Side-chain changes in a minibinder modelled against an acyl carrier protein

The target is an acyl carrier protein from Hyphomicrobiales, or possibly one domain of it: MNVREAVEDAMRQVFPSFTGPVPNELSAADVPGWDSFAHVRLMFEIESRLGCEIDVTQTYEFQDVGELMTHLAGLKHG

The starting design is a minibinder of 88 residues: SRERKVQIYLDIPVDMAKALKKADEKEKKEIADYGKRLLKIIEKEEEFSNKDKEKIYNKFEEELGKKFPDVFKKYGLEEALKEARKSQ

This is the structural model for those sequences.
């Protein structure tokens, strides 16, 4: 499963009303219900799908999903 | 910044409490399991001082322990919080 697919699947799991693709510029402000606890849930769901360990604290610094996906891609290949 | 990250972790128990208000028993267990994982992450966070961690642990007690005592005890959050405090 590639990074974009994992993020999209995790988004649908955590945010049931979310139905769109995940553009790079998508942020928490664009998605109703993306509070601090929902963010933790999202990271754990992505972790499970990619089989990698995510530093959840660090992910709060990313401005959008594009930055998140770039970081996750580095974890898979590095 | 460290202060912003600490504030985010202070907000998490408040958001967990909101989720617990509308949760069925399966969801309550899931939320508690996430909470236990979070407490381990906070315990191991080297950027936070012991005082920062204690503030966060107190917030978990206030929002979850006091408001949802049955969930807090039944699904192992109380024990996880005690373990986290011991390592400080």
């Amino acid at each position: 499963m590639n990074v974009r697919e994992a993020v999209e699947d995790a988004m649908r799991q955590v945010f049931p009303s979310f139905t769109g693709p995940v553009p790079n510029e998508l942020s928490a402000a664009d998605v109703p219900g993306w509070d601090s606890f929902a963010h933790v849930r999202l990271m754990f769901e992505i972790e499970s799908r990619l089989g990698c360990e995510i530093d959840v604290t660090q992910t709060y610094e990313f401005q959008d999903v594009g930055e998140l996906m770039t970081h996750l891609a580095g974890l898979k290949h590095g | 910044s460290r202060e912003r990250k600490v504030q985010i972790y202070l907000d998490i128990p408040v958001d967990m409490a909101k989720a617990l208000k509308k949760a069925d028993e399966k969801e309550k267990k899931e939320i508690a399991d996430y909470g236990k994982r979070l407490l381990k992450i906070i315990e191991k966070e080297e950027e936070f001082s012991n005082k920062d961690k204690e503030k966060i642990y107190n917030k978990f007690e206030e929002e979850l322990g006091k408001k949802f005592p049955d969930v807090f005890k039944k699904y192992g959050l109380e024990e996880a919080l005690k373990e986290a405090r011991k390592s400080q």

The site on the target is mostly helical, comprising Ser36, Phe37, Val40, Arg41, Phe44, Glu47, Val56, Thr57, Tyr60 and Glu61, with Asp35 and Asp55 in loops. The binder meets it with its first two helices and a loop. All structures and outcomes here are computed by structure prediction, and none has been confirmed by experiment. Each variant is made from the running best, initially the starting design, and is compared with it. Changes always refer to binder residues.

The first variant, p.Ile31Val, is about level with the starting design by the score. Ile31, in the binder's second helix, rests against the target's Phe37, and valine does the same. The methyl group removed appears to matter little, but the change is not kept.

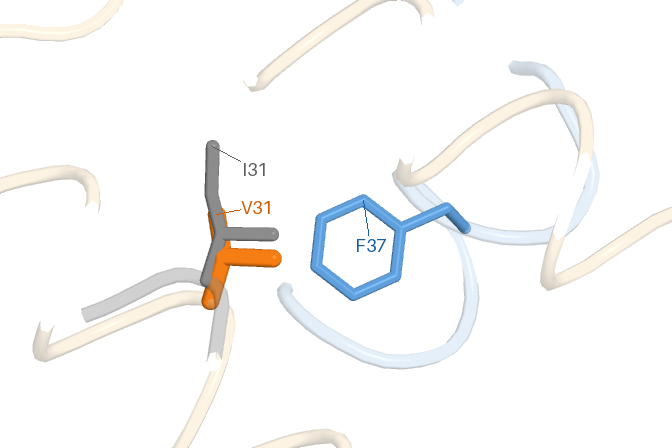
The p.Ile31Val change beside target Phe37, with the old side chain in gray, the new one in orange and target residues in blue. In every panel, a dashed line is a polar contact in that particular model; only those that persist from model to model count as bonds in the text.

With p.Ile12Asp + p.Asp15Asn, both in the first helix, predicted affinity falls sharply. Ile12 lies against the target's Ser36 and Phe37, whereas aspartate only hydrogen-bonds to Ser36. Asn15 removes the like-charge pairing of Asp15 with target Asp35 and still bonds to Ser36, but it too loses Phe37. Elsewhere, binder Tyr9 loses its hydrogen bond to target Thr57. Uncovering the aromatic ring may cost more than the polar contacts return, though the two changes cannot be separated.

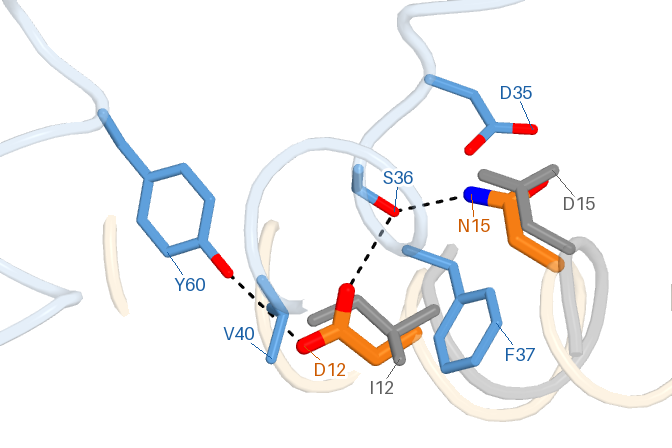
The p.Ile12Asp + p.Asp15Asn changes with target Asp35, Ser36, Phe37, Val40 and Tyr60.

The variant p.Tyr9Thr + p.Asp15Tyr comes out far behind in the prediction. In the running best, Tyr9 both touches and hydrogen-bonds to target Thr57, while Asp15 sits against target Asp35 and Phe37 and bonds to the backbone of Ser36. The variant cannot be placed on the target with confidence, so its contacts are unknown. Threonine may be too short for its site, or tyrosine too bulky.

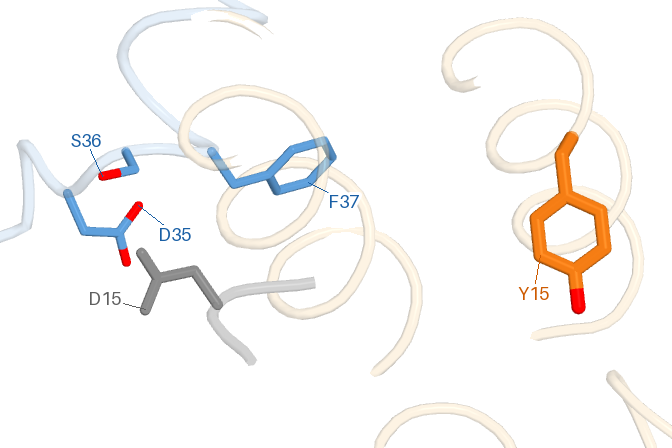
The p.Asp15Tyr change, laid onto the earlier design's pose, with target Asp35, Ser36 and Phe37.

The calculation disfavors p.Tyr34Phe, in the second helix. Either ring lies against the target's Phe37, Arg41 and Phe44, but phenylalanine lacks the hydroxyl that bonds to target Glu45. The bond from binder Tyr9 to target Thr57 also disappears. Since the ring's contacts survive, the result suggests that a polar group is useful at this position.

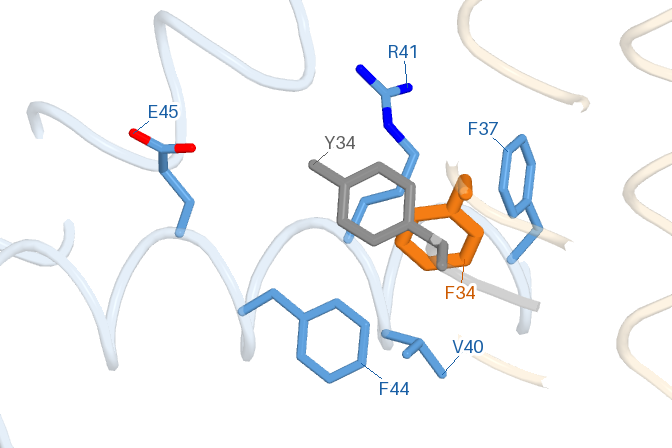
The p.Tyr34Phe change among target Phe37, Val40, Arg41, Phe44 and Glu45.

Predicted affinity is essentially unchanged by p.Glu45Ala. The binder's Glu45, in a loop, hydrogen-bonds to target Thr57 but also lies near the negative charge of target Asp55. Alanine makes no lasting contact. The lost bond and the relieved repulsion may cancel, or both may be weak, and the starting design remains the running best.

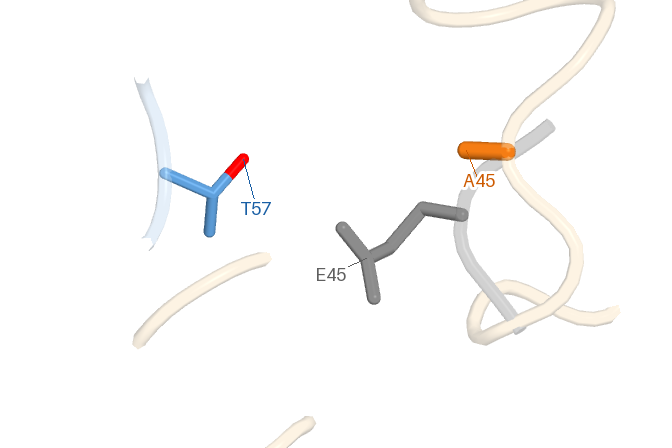
The p.Glu45Ala change near target Thr57.

The pair p.Arg37Met + p.Glu45Asp is inferior by the score. Binder Arg37, in the second helix, leans on target Phe44 and forms a salt bridge with target Glu47. Methionine keeps the nonpolar contact but has no charge for the bridge. The shorter Asp45 has no stable hold on the target, and binder Tyr9 loses its bond to target Thr57. As alanine was tolerated at position 45, the missing salt bridge is a plausible cause, although it is not tested alone here.

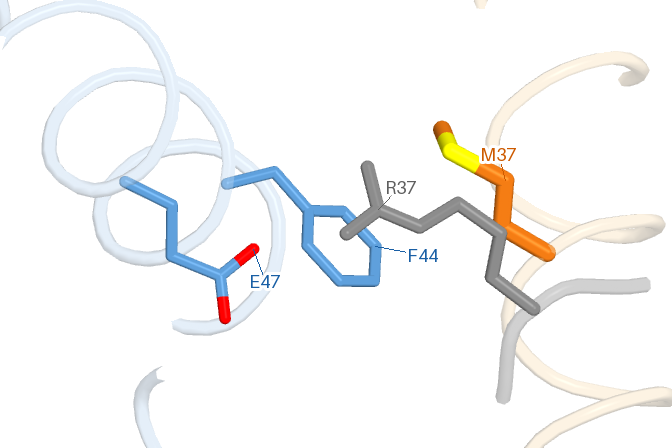
The p.Arg37Met change with target Phe44 and Glu47.

With p.Tyr34Asp, predicted affinity rises. Aspartate gives up the tyrosine's hydrogen bond to target Glu45 but still touches target Phe37 and Phe44, and it now forms a salt bridge with target Arg41. Together with the phenylalanine result, this suggests that the position depends less on an aromatic ring than on a polar partnership, and that pairing with the arginine's charge is the more valuable one. This variant becomes the running best, and Asp34 is carried forward.

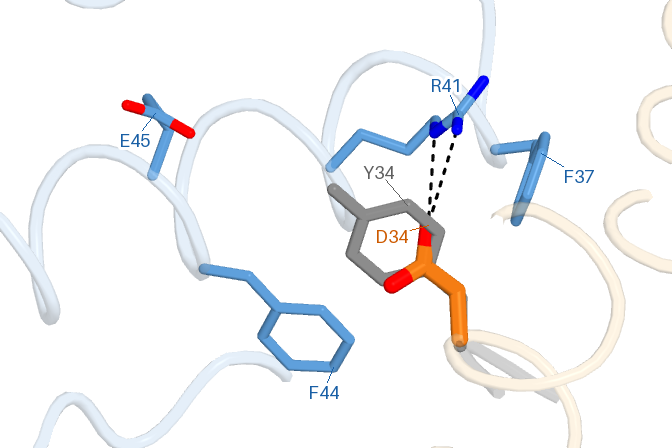
The p.Tyr34Asp change among target Phe37, Arg41, Phe44 and Glu45.

The combination p.Ile12Val + p.Arg37Tyr is strongly disfavored by the calculation. Valine still meets the target's Ser36 and Phe37, though with less bulk than isoleucine. Tyrosine, like arginine, lies against target Phe44, but the salt bridge to Glu47 is gone. Looser packing and the lost charge pair may both contribute, in unknown proportions.

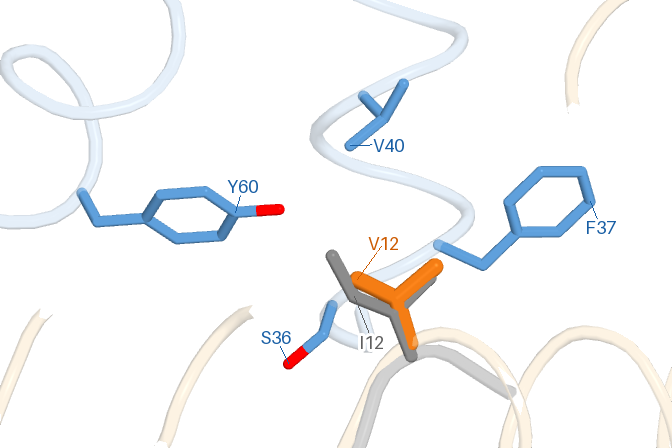
The p.Ile12Val change with target Ser36, Phe37, Val40 and Tyr60.

A large drop in predicted affinity follows p.Glu30Arg + p.Arg37Met. In the running best, Glu30 of the second helix forms a salt bridge with target Arg41. Its replacement only grazes that residue and carries the same positive charge. Met37 again keeps target Phe44 while losing Glu47. The variant thus gives up charge pairing with both Arg41 and Glu47, which may account for the size of the drop.

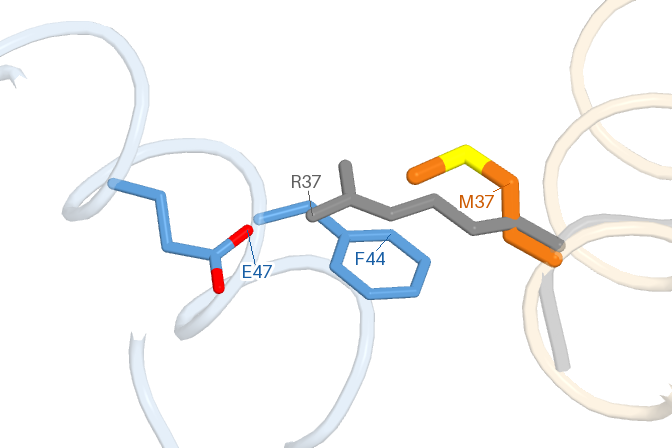
The p.Arg37Met change beside target Phe44 and Glu47.

The variant p.Ile8Ala + p.Asp15Pro comes out behind in the prediction. Ala8 still touches target Tyr60, as Ile8 did. Pro15 stays against target Asp35 and Phe37 and removes the like charge, but loses the bond to the Ser36 backbone. Other contacts shift: binder Asp11 gains a backbone hydrogen bond with target Ser36, and binder Ile12 and Leu38 reach target Val40 and Phe44, respectively. Meanwhile binder Lys5 loses its salt bridge to target Glu61, and binder Tyr9 and Glu45 lose their bonds to target Thr57. Proline, which tends to distort helices, or the smaller alanine may have altered how the first helix sits.

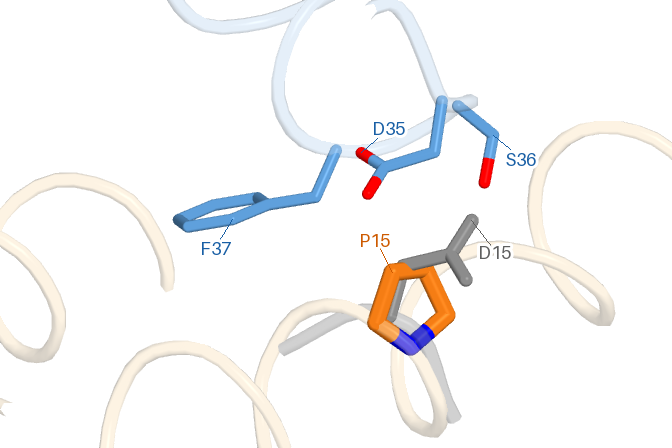
The p.Asp15Pro change with target Asp35, Ser36 and Phe37.

The single change p.Arg37Ala is inferior to the running best by the score. Alanine remains in contact with target Phe44, but the salt bridge to Glu47 is lost. This isolates the contribution of the binder's arginine. Methionine, tyrosine and alanine all keep Phe44, yet each appears only in disfavored variants, so the charge is probably what matters.

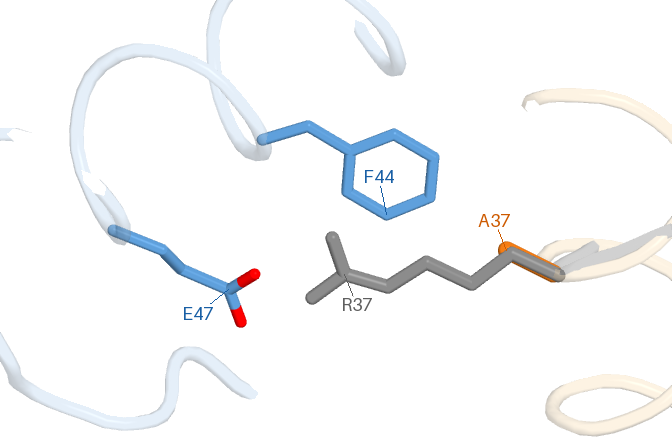
The p.Arg37Ala change with target Phe44 and Glu47.

Predicted affinity falls steeply with p.Leu38Asp. Leu38, in the second helix, rests on target Val40, and with aspartate the model finds no reliable arrangement of the complex. A likely reason is that a carboxylate is costly to bury against a nonpolar surface that offers no compensating charge.

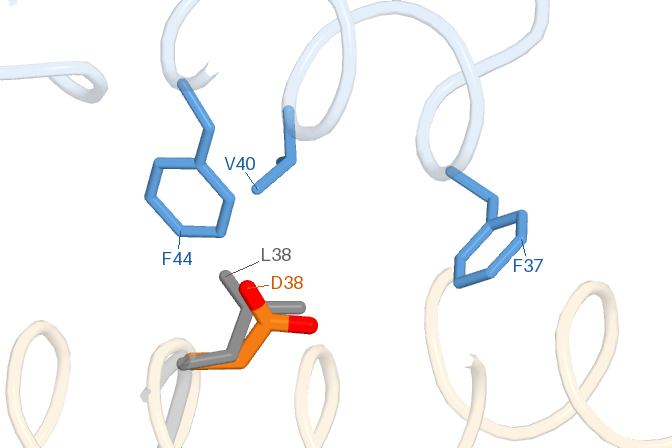
The p.Leu38Asp change with target Phe37, Val40 and Phe44.

The calculation has no real preference between p.Ile8Val + p.Asp11Thr and the running best. Valine keeps the contact with target Tyr60, and position 11 only brushes target Ser36 with either side chain. New hydrogen bonds appear, through backbone atoms from binder Ser1 to target Glu61 and from binder Ile12 to target Ser36, and also between binder Asp15 and Ser36. They bring no net gain, and the pair is not kept.

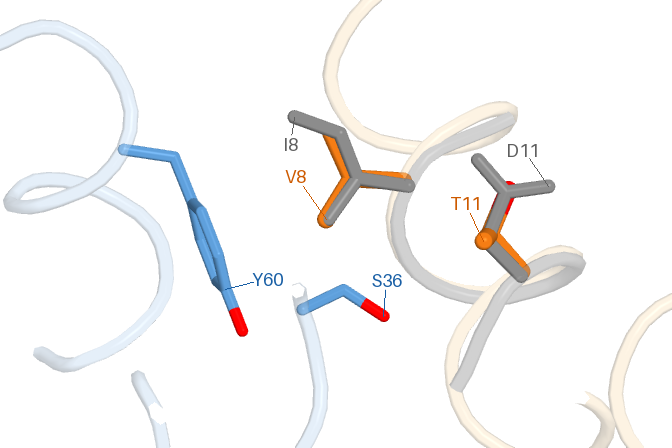
The p.Ile8Val + p.Asp11Thr changes with target Ser36 and Tyr60.

By the score, p.Ile12His is far inferior. Histidine hydrogen-bonds to the target's Ser36 and Tyr60 and lies against both, as well as Val40, but it abandons the isoleucine's contact with Phe37. Binder Tyr9 gains contact with target Tyr60 and binder Asp15 a bond to target Ser36, while binder Ala19 also leaves Phe37. As with aspartate at position 12, added polar bonds seem a poor exchange for nonpolar cover of that ring.

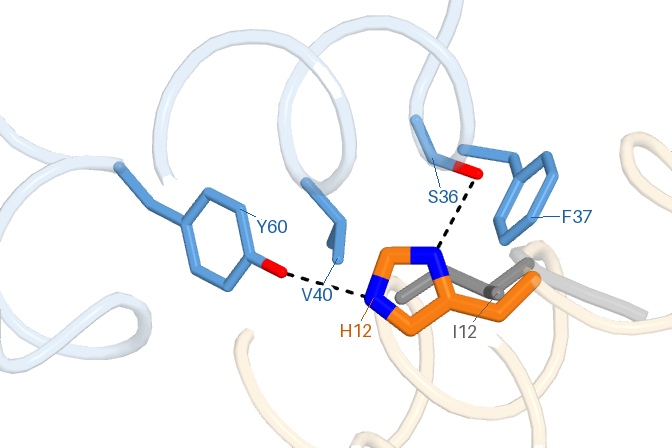
The p.Ile12His change among target Ser36, Phe37, Val40 and Tyr60.

The variant p.Glu30Ser + p.Leu38Ile comes out ahead in the prediction. Ser30 replaces the salt bridge to target Arg41 with a hydrogen bond, and binder Glu27 takes up a bridge to that arginine. Where Leu38 met only target Val40, the branched Ile38 also reaches Phe37 and Phe44. Binder Ile41 gains contact with target Val56, and the bridge to target Glu61 passes from binder Lys5 to Arg4. Fuller nonpolar packing, with Arg41 still paired, could explain the gain, but neither change can be credited alone. Both are carried forward with Asp34 in the new running best.

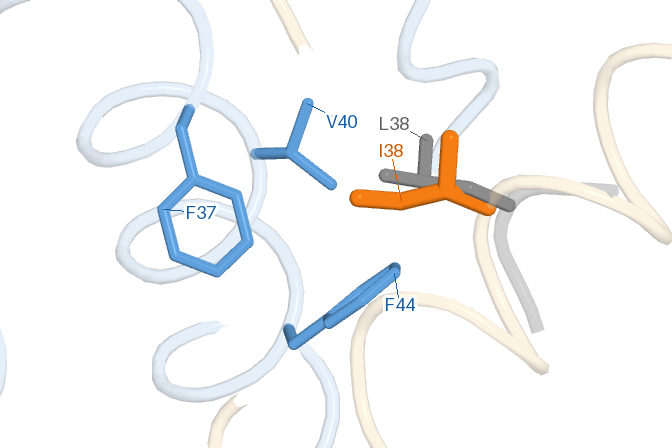
The p.Leu38Ile change with target Phe37, Val40 and Phe44.

With p.Ile41Leu + p.Glu45Asp, predicted affinity falls. Binder Ile41, in the second helix, spans target Phe44 and Val56, whereas leucine keeps only Phe44. Asp45 loses the glutamate's contact and hydrogen bond with target Thr57, and the bond from binder Tyr9 to that threonine goes too. The binder appears to loosen along this edge of the site, through either change or both.

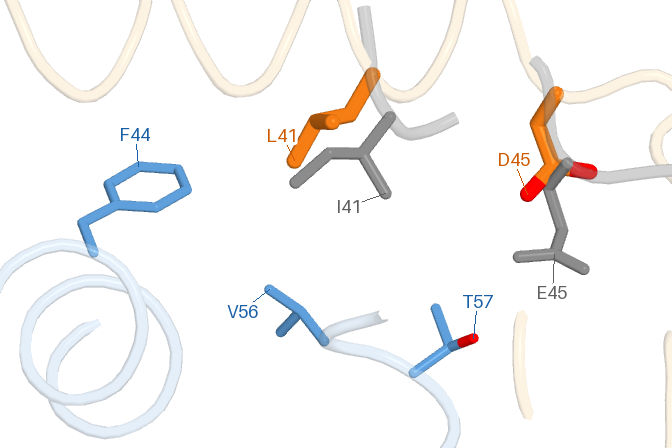
The p.Ile41Leu + p.Glu45Asp changes with target Phe44, Val56 and Thr57.

The pair p.Asp34Asn + p.Ile41Thr is disfavored by the calculation. Asparagine preserves the contacts with target Phe37 and Phe44 but reduces the salt bridge with Arg41 to a hydrogen bond. Threonine leaves target Phe44 and Val56 and makes only a glancing contact with Thr57. Binder Arg4 also loses its bridge to target Glu61. Weaker charge pairing and lost nonpolar contact are both plausible causes.

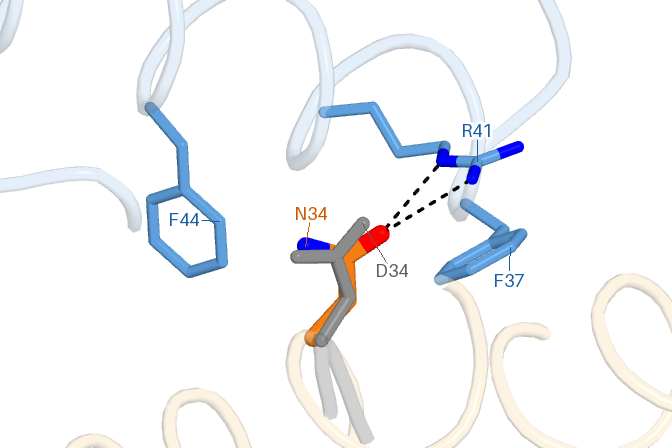
The p.Asp34Asn change with target Phe37, Arg41 and Phe44.

The best design overall carries p.Glu30Ser + p.Tyr34Asp + p.Leu38Ile. It is far superior to the starting design by the score, and its interface is predicted with confidence. Its sequence is: SRERKVQIYLDIPVDMAKALKKADEKEKKSIADDGKRILKIIEKEEEFSNKDKEKIYNKFEEELGKKFPDVFKKYGLEEALKEARKSQ

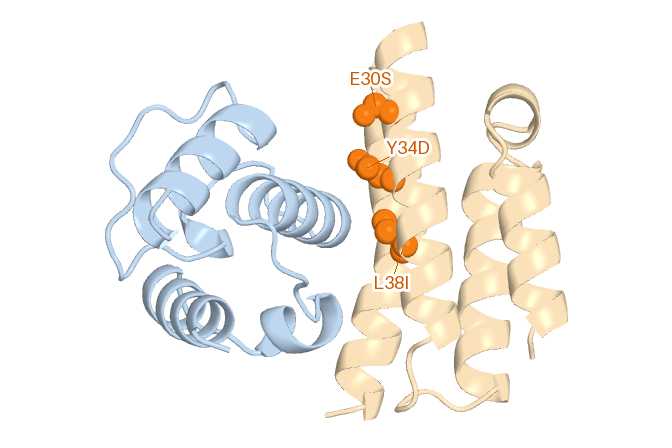
The whole final complex, with the target in pale blue, the binder in pale orange and the side chains that differ from the start as orange spheres.

The predictions favor a binder that covers the target's Phe37, Val40 and Phe44 with nonpolar side chains and pairs the charges around them. Isoleucine is preferred at binder position 12, and the best design also has it at 38 and 41, although the evidence for those two comes from paired changes. Target Arg41 is best served by an acidic residue at binder position 34, accompanied by Glu27 and Ser30, and target Glu47 by the binder's Arg37. The bond from binder Tyr9 to target Thr57 is missing in several disfavored variants and is probably worth preserving. Binder positions 8, 11, 31 and 45 tolerate some substitution. The calculations argue against polar residues at position 12, a carboxylate at 38, a neutral residue at 37 and, less directly, a positive charge facing target Arg41.